# Supplementary Note: Contacts Between a Two-Helix Minibinder and a Hemerythrin HHE Domain

The target was the hemerythrin HHE cation binding domain-containing protein from Micrococcales.

Target sequence: MTDPSRDSAAPSAAPSSPALSAAGTDRLVAWGQELRSVHARLRDALEVAREAVTVAADDGSTPADADPRRLIGLYCHGFCQALEGHHRGEDGSVFTALLDLRPDLADVVAELQRDHTMLDHLLGGLARAVDAGADAAALDRHLDGIDAVMETHFRYEEKRLVDALDEPALAAALAGTDRRVALGPLA

Starting binder, the first template: NLKITKKEFEYFLKELKKLLEGRKERKIRRVRRRGDGEDSEEEIEKIEEEAEAIFEFFKDVIKKKL

Modelled complex:
Amino acid sequence: MTDPSRDSAAPSAAPSSPALSAAGTDRLVAWGQELRSVHARLRDALEVAREAVTVAADDGSTPADADPRRLIGLYCHGFCQALEGHHRGEDGSVFTALLDLRPDLADVVAELQRDHTMLDHLLGGLARAVDAGADAAALDRHLDGIDAVMETHFRYEEKRLVDALDEPALAAALAGTDRRVALGPLA
Amino acid sequence: NLKITKKEFEYFLKELKKLLEGRKERKIRRVRRRGDGEDSEEEIEKIEEEAEAIFEFFKDVIKKKL
């Protein structure tokens, strides 16, 4: 008796997996945990800028050869650089890789990128106020607005993305990516 | 773009260090008050690493203005 019929299971050739190198394994990153870490550092950087504004408002304690407006300028512009770099890193690498793996998160990422645009506008307003010599009360109002928007943004991003960012598939997709390129200068 | 003197650089770093040490100390105190059987020493070590990372970042920002 011969085989009555061929069950033609069309063999699907499994796509060949790219081999992960030992160097790729050595660079596996839990990107959700790195995001939380960078966010904590950005909150601290904001507080550095806020305390510089507070210190400058306390007259009489600054040495005669140090200008407190330069202190404010350096810390506020430094904070702006850190937050803008963080947004650019996310938009240019982390979110791109995430959406390749999880296209269902496209609306969440679009909301986050609108927040980045809003924060960048607010940071521009702070930078211009600093450069124009605005007083401490005006700078504090700029920093209040940034603080509120940034905190809401960080909480939403962490709530919606941290578990996806911690998945091994994303770690593999971003293997070899410099954390500071992906998440900015405070990573 | 601001330019600063060497004396301003030294003063700004001193103020930065004072501020970050104060923030670090408050965070460490909160961890020790919780004393709930978690690995407090690992958490304190991370708090110290975060403070150092912020210090080095702003030091570099300030140094570029010399």

The structures and binding effects described here were all inferred by computation; none was observed in an experiment.

## Around Y75 and R70

The first design carried two replacements in the binder's helix 2, F58→L and I62→L. It was predicted to impair binding, so the template stayed as it was. In the template, F58 lay against the target's A45, V48, Y75 and G78, whereas L58 reached only V48 and Y75. L62 kept I62's contacts with L74 and Y75. The smaller, non-aromatic side chain at 58 probably filled less of the site.

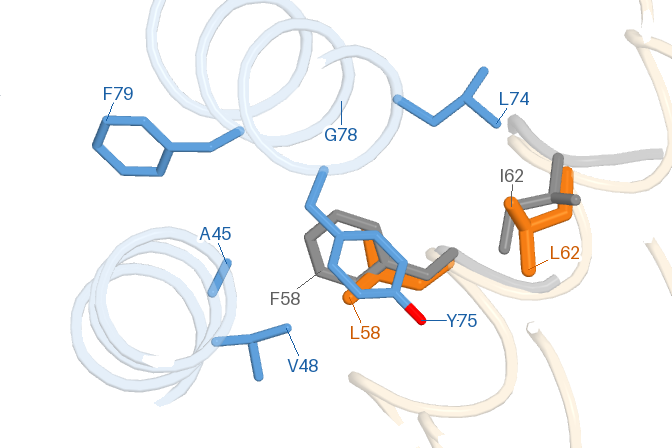
F58→L and I62→L near the target's V48, L74, Y75 and G78, with the old side chains in gray, the new in orange and the target in blue. The close-ups each come from a single predicted structure, whose polar contacts are dashed; the text goes by what most predictions agree on, which may be fewer bonds.

The next design joined E8→P in helix 1 with I54→L in helix 2. The pair was predicted to destabilize the complex, and neither replacement was kept. E8 had formed a salt bridge with the target's R70 and a hydrogen bond to the backbone of D67; P8 did neither and only came near D65. The backbone hydrogen bond from K3 to R70 also disappeared. L54 still touched D44 and L186, exchanging R41 for A45. Loss of the negative charge facing R70 is a likely contributor.

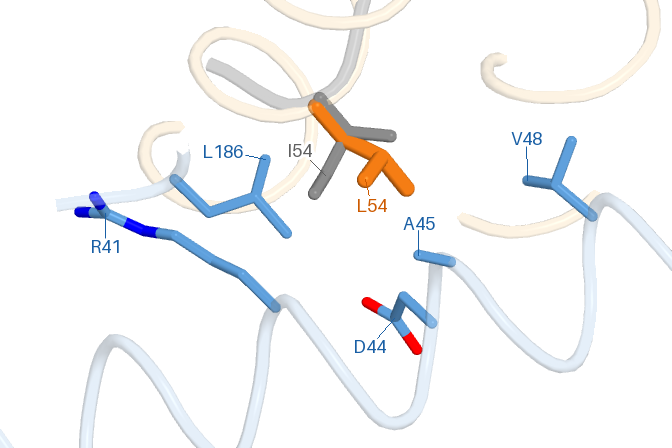
I54→L beside the target's R41, D44, A45 and L186.

F12→Y and R26→G, both in helix 1, were then tried together. Binding was predicted to stay about the same, and the template was retained. Y12 held F12's contacts with R70, L71 and L74, as well as the backbone hydrogen bond to Y75, and its side chain added a hydrogen bond to the backbone of D67. R26 had only come near E51, and G26 touched nothing. An aromatic ring at 12 apparently tolerated the extra hydroxyl.

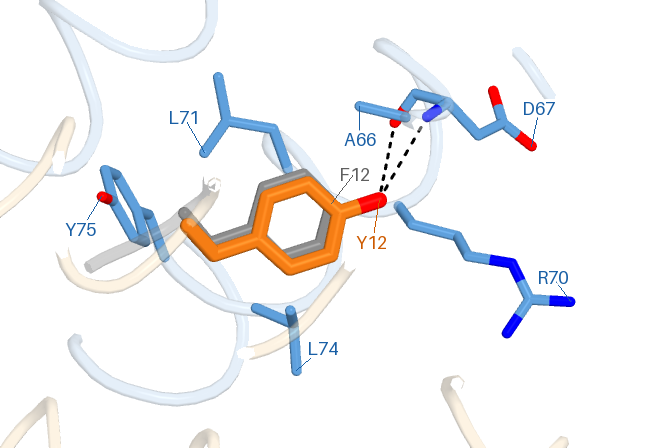
F12→Y beside the target's D67, R70, L71, L74 and Y75.

Another design combined I4→E in the N-terminal loop with I54→Q in helix 2. It was predicted to be neither clearly better nor clearly worse than the template, which therefore did not change. E4 gave up the contact of I4 with L74. Q54 lost L186 but kept D44, added A45, and hydrogen-bonded the backbone of R41 through its side chain. That new polar contact may have offset some of the lost hydrophobic packing.

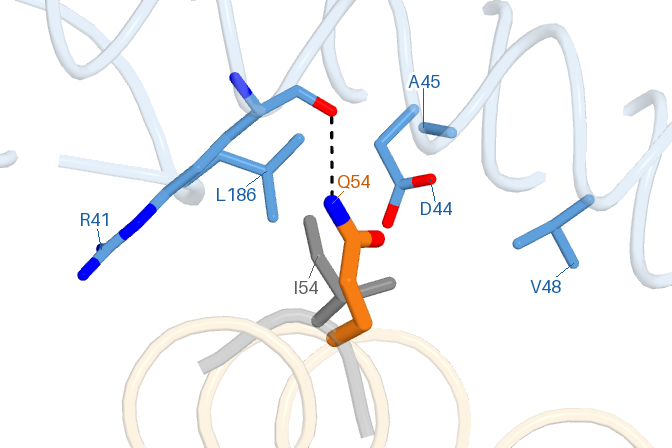
I54→Q beside the target's R41, D44, A45 and L186.

F12→R in helix 1 was next paired with F58→L in helix 2. This design was predicted to impair binding severely, and the template was left alone. R12 still touched R70 and L74 and hydrogen-bonded the backbone of D67, but it lost L71 and the backbone hydrogen bond to Y75. It also placed a positive charge close to the target's R70. L58 kept only Y75 and G78. Repulsion between the two arginines is a plausible part of the loss, though L58 may have shared in it.

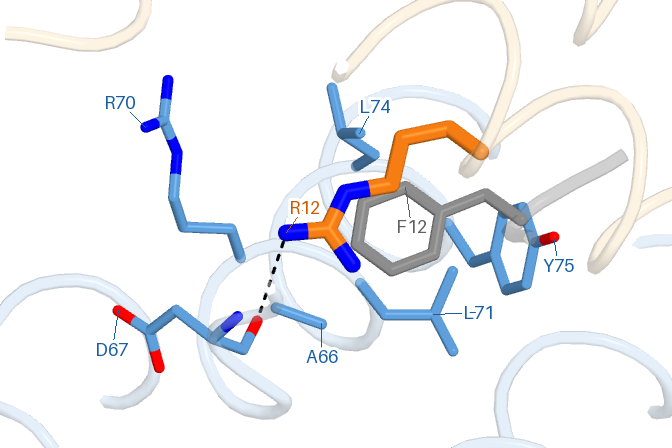
F12→R beside the target's D67, R70, L71, L74 and Y75.

## Around the D65–R70 segment and L74

E8→D in helix 1 and E50→P in helix 2 came together in the following design. They were predicted to impair binding, and neither was adopted. D8 kept the salt bridge with R70 but not the hydrogen bond to the backbone of D67, perhaps because its side chain is shorter. P50 lost the packing of E50 on R41, and further along helix 2 the contacts of I54 with R41, V61 with G78 and K65 with L74 were lost as well.

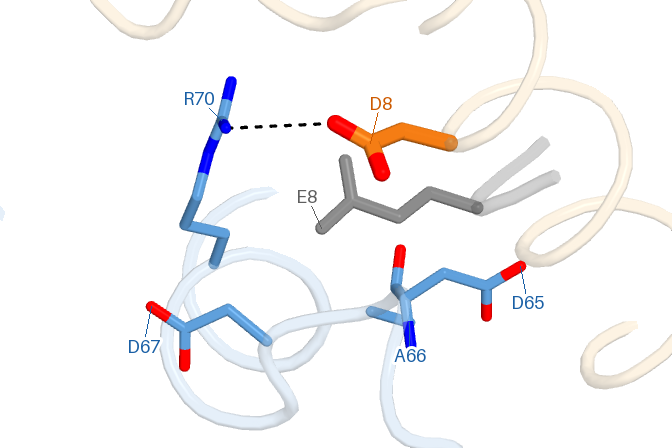
E8→D beside the target's D65, D67 and R70.

R26→Y in helix 1 was tested with K65→Q near the end of helix 2. The predicted effect on binding was negligible, and the template carried on unaltered. Y26 made no steady contact, much as R26 had made little. Q65 still rested on L74. Losing the positive charge at 65 probably mattered little because K65 had no charged partner on the target.

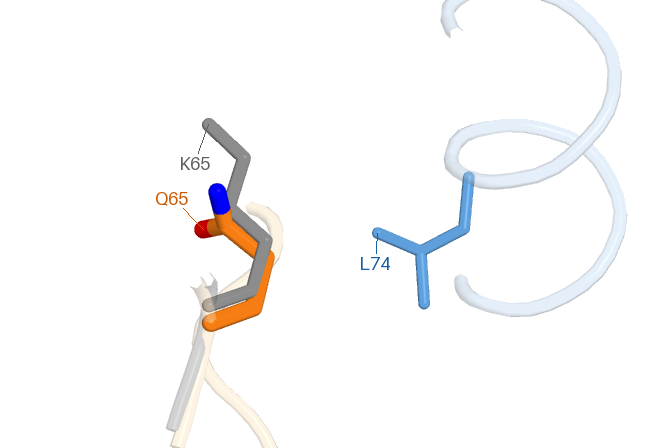
K65→Q beside the target's L74.

## Around G78 and the P185–L186 loop

L2→V in the N-terminal loop and F58→V in helix 2 made up the next design. It was predicted to destabilize the complex strongly, and the template held its place. L2 had packed on R70 and G73, while V2 only just approached R70. V58 kept Y75 but lost A45, V48 and G78. Both positions received smaller side chains that covered less of the target, which fits the direction of the result without dividing the loss between them.

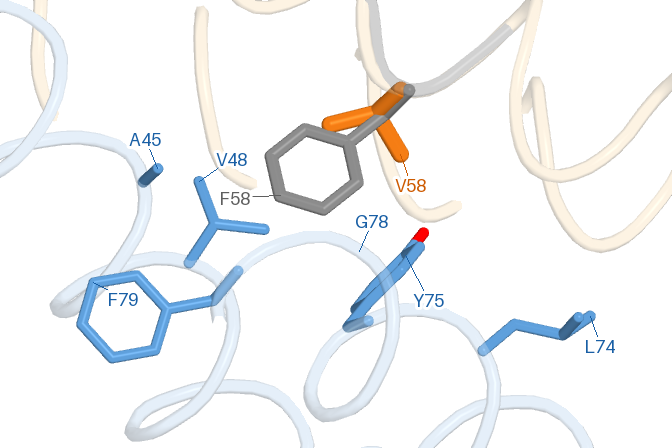
F58→V beside the target's A45, V48, Y75 and G78.

Two neighbors in helix 2 were then changed at once, F57→Y and F58→K. Binding was predicted to be impaired severely, and both replacements were dropped. F57 had covered G78, A82, P185 and L186, next to F58 on A45, V48, Y75 and G78. With the pair in place, the model could not settle on a reliable arrangement against the target, so no new contacts can be described. A charged lysine is likely to be a poor substitute for a phenylalanine among these largely nonpolar contacts.

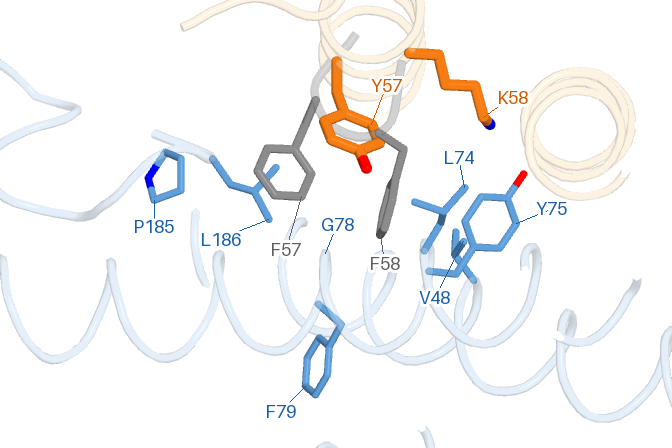
F57→Y and F58→K, laid onto the earlier design's pose, near the target's V48, Y75, G78, P185 and L186.

F12→I in helix 1 was combined with A53→M in helix 2. The design was predicted to bind about as well as the template, which was not replaced. I12 gave up R70 and L74 but kept L71 and the backbone hydrogen bond to Y75, and it packed on Y75 too. M53 stayed on R41, as A53 had. Position 12 thus seemed to accept a nonpolar side chain without a ring.

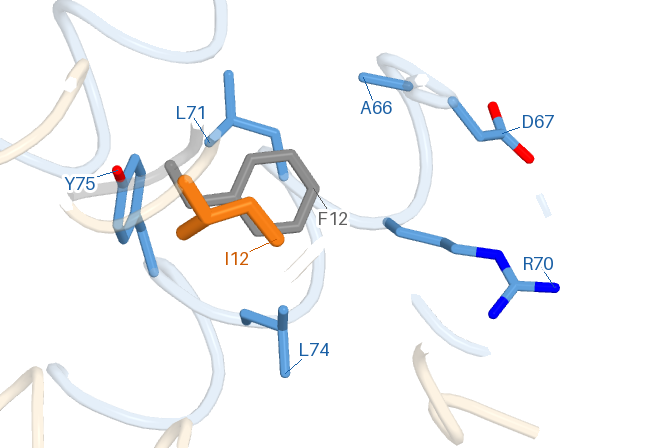
F12→I beside the target's R70, L71, L74 and Y75.

S40→A and F57→Y, both in helix 2, formed the next pair. Little change in binding was predicted, and neither replacement was carried forward. Position 40 made no steady contact before or after. Y57 kept all of F57's packing, and its side chain added hydrogen bonds to the backbones of G78 and A82. Because Y57 was tolerated here, K58 is the likelier source of the earlier severe loss.

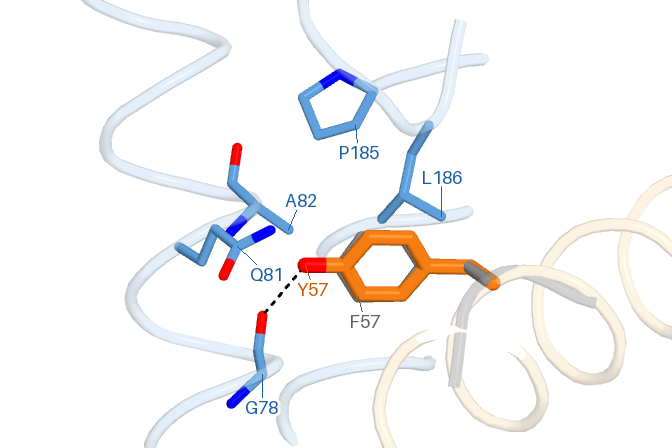
F57→Y beside the target's G78, A82, P185 and L186.

K7→H in helix 1 was joined with F58→I in helix 2. This design was predicted to destabilize the complex, and the template remained in use. H7 exchanged the salt bridge of K7 with the target's D65 for a hydrogen bond and packing on the same residue. I58 touched only Y75, a clear reduction from F58's four contacts. The smaller side chain at 58 is a reasonable partial explanation.

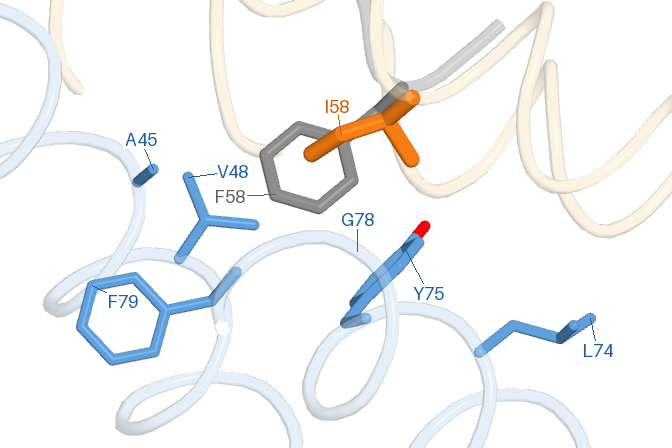
F58→I beside the target's A45, V48, Y75 and G78.

## Around R41, D44 and R70

A53→H and I54→G, adjacent in helix 2, came next. Binding was predicted to be impaired severely, and the template was unaffected. A53 had packed on R41, and I54 on R41, D44 and L186. The modelled complex no longer gave a dependable placement for either new residue. Glycine has no side chain to replace isoleucine's packing, but the separate effect of H53 is unknown.

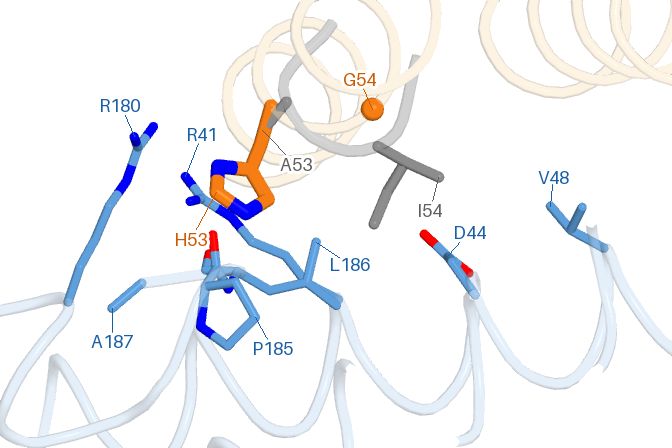
A53→H and I54→G, laid onto the earlier design's pose, near the target's R41, D44 and L186.

K3→N in the N-terminal loop was paired with E8→I in helix 1. The pair was predicted to impair binding, and the template was kept. N3 lost the backbone hydrogen bond to R70. I8 packed on D65, A66 and L71 but could not form E8's salt bridge with R70. Additional nonpolar contact apparently did not make up for the lost polar ones.

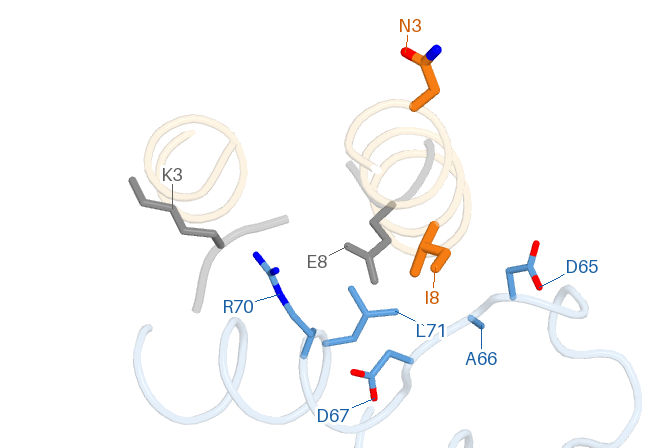
E8→I and K3→N beside the target's D65, A66, D67, R70 and L71.

E50→N and F58→L, both in helix 2, were then combined. This design was predicted to improve binding, and it became the new template, carrying N50 and L58. E50 had packed on R41 while lying close to D44, which has the same charge. N50 kept the packing, added a hydrogen bond to R41 and removed that repulsion, a plausible source of benefit. L58 touched only G78, but E15 now reached L71, L20 reached V48 and I54 reached A45. The pair was not separated, so neither replacement can claim the gain.

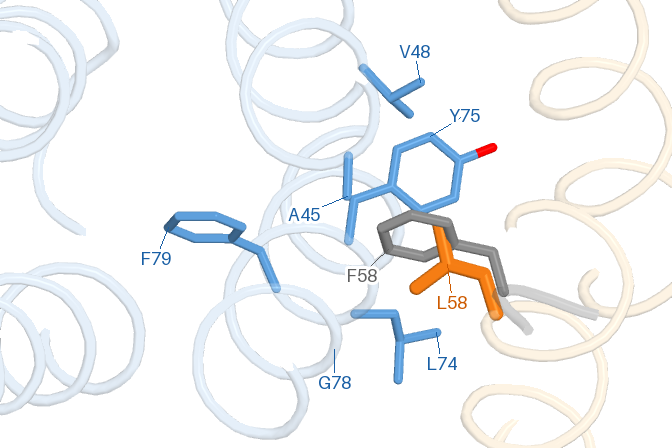
F58→L beside the target's A45, V48, Y75 and G78.

On this template, K27→V in helix 1 was tried with I62→M in helix 2. The result was predicted to impair binding, so N50 and L58 remained without further change. V27 lost the salt bridge of K27 with the target's D44, a likely cost. M62 kept both L74 and Y75. Elsewhere, F12 lost its backbone hydrogen bond to Y75, and E15 and I54 lost L71 and A45.

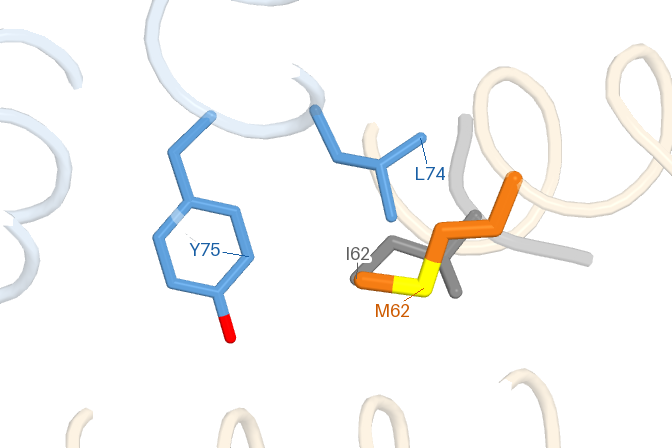
I62→M beside the target's L74 and Y75.

## Around Y75, H77 and Q81

E15→S in helix 1 and V61→E in helix 2 were introduced together. They were predicted to stabilize the complex, and both joined N50 and L58 in the template. S15 stayed on L71 and formed hydrogen bonds to Y75 through both its backbone and its side chain. E61 exchanged V61's packing on G78 for a hydrogen bond to H77 and contact with Q81. Polar side chains facing polar partners may explain the gain, but the two contributions cannot be told apart.

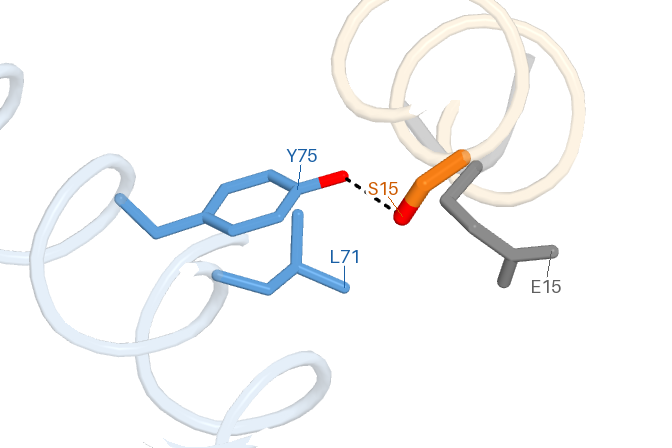
E15→S beside the target's L71 and Y75.

F57→Q and K65→L, both in helix 2, were placed on that template. The design was predicted to impair binding, and the template was not updated. F57 had covered G78, Q81, A82, P185 and L186; Q57 kept only L186 and hydrogen-bonded the backbone of A187. L65 exchanged L74 for Q81 and stayed on H77, while E61 lost its hydrogen bond to H77. One polar contact probably could not replace the broad packing of F57.

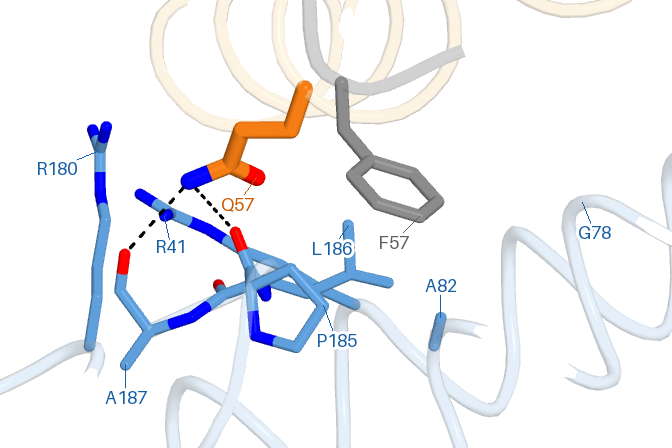
F57→Q beside the target's G78, A82, P185, L186 and A187.

The best design overall carried E15→S, E50→N, F58→L and V61→E, and was predicted to improve binding greatly over the starting binder.

Best design: NLKITKKEFEYFLKSLKKLLEGRKERKIRRVRRRGDGEDSEEEIEKIEENAEAIFEFLKDEIKKKL

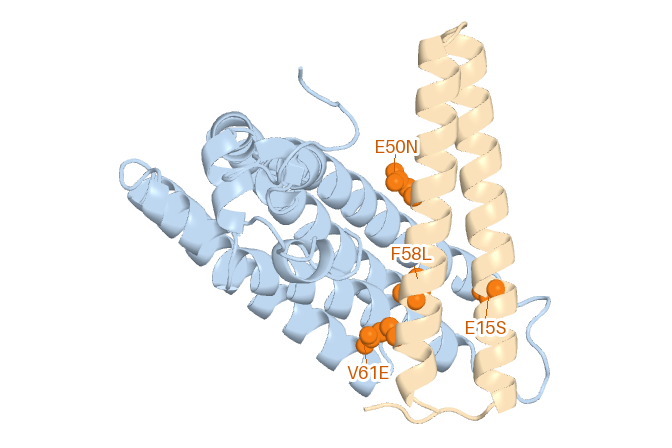
The whole complex, with the target in pale blue, the binder in pale orange and the side chains that differ from the start as orange spheres.

## What this target wants from a binder

The predictions favor a nonpolar core flanked by matched charges. At 57, a large aromatic side chain suits G78, A82, P185 and L186: Y was tolerated in one pair, while Q coincided with a loss. At 12, F, Y and I all appeared acceptable, whereas R, close to the target's R70, is best avoided. Position 58 is less settled. L accompanied losses in two pairs and a gain beside N50, while V, I and K appeared only in designs that lost.

Around this core, the predictions favor E8 opposite R70, K27 opposite D44 and an uncharged polar N50 near R41 and D44. S15 near Y75 and E61 near H77 also look favorable, though they were tested only as a pair. Position 54 tolerated Q in one combination, but G there, beside H53, coincided with a severe loss. Most replacements were made in pairs, so these preferences remain provisional. The patterns to avoid are like charges placed together, unpaired charges within the nonpolar core, and small side chains where broad packing is needed.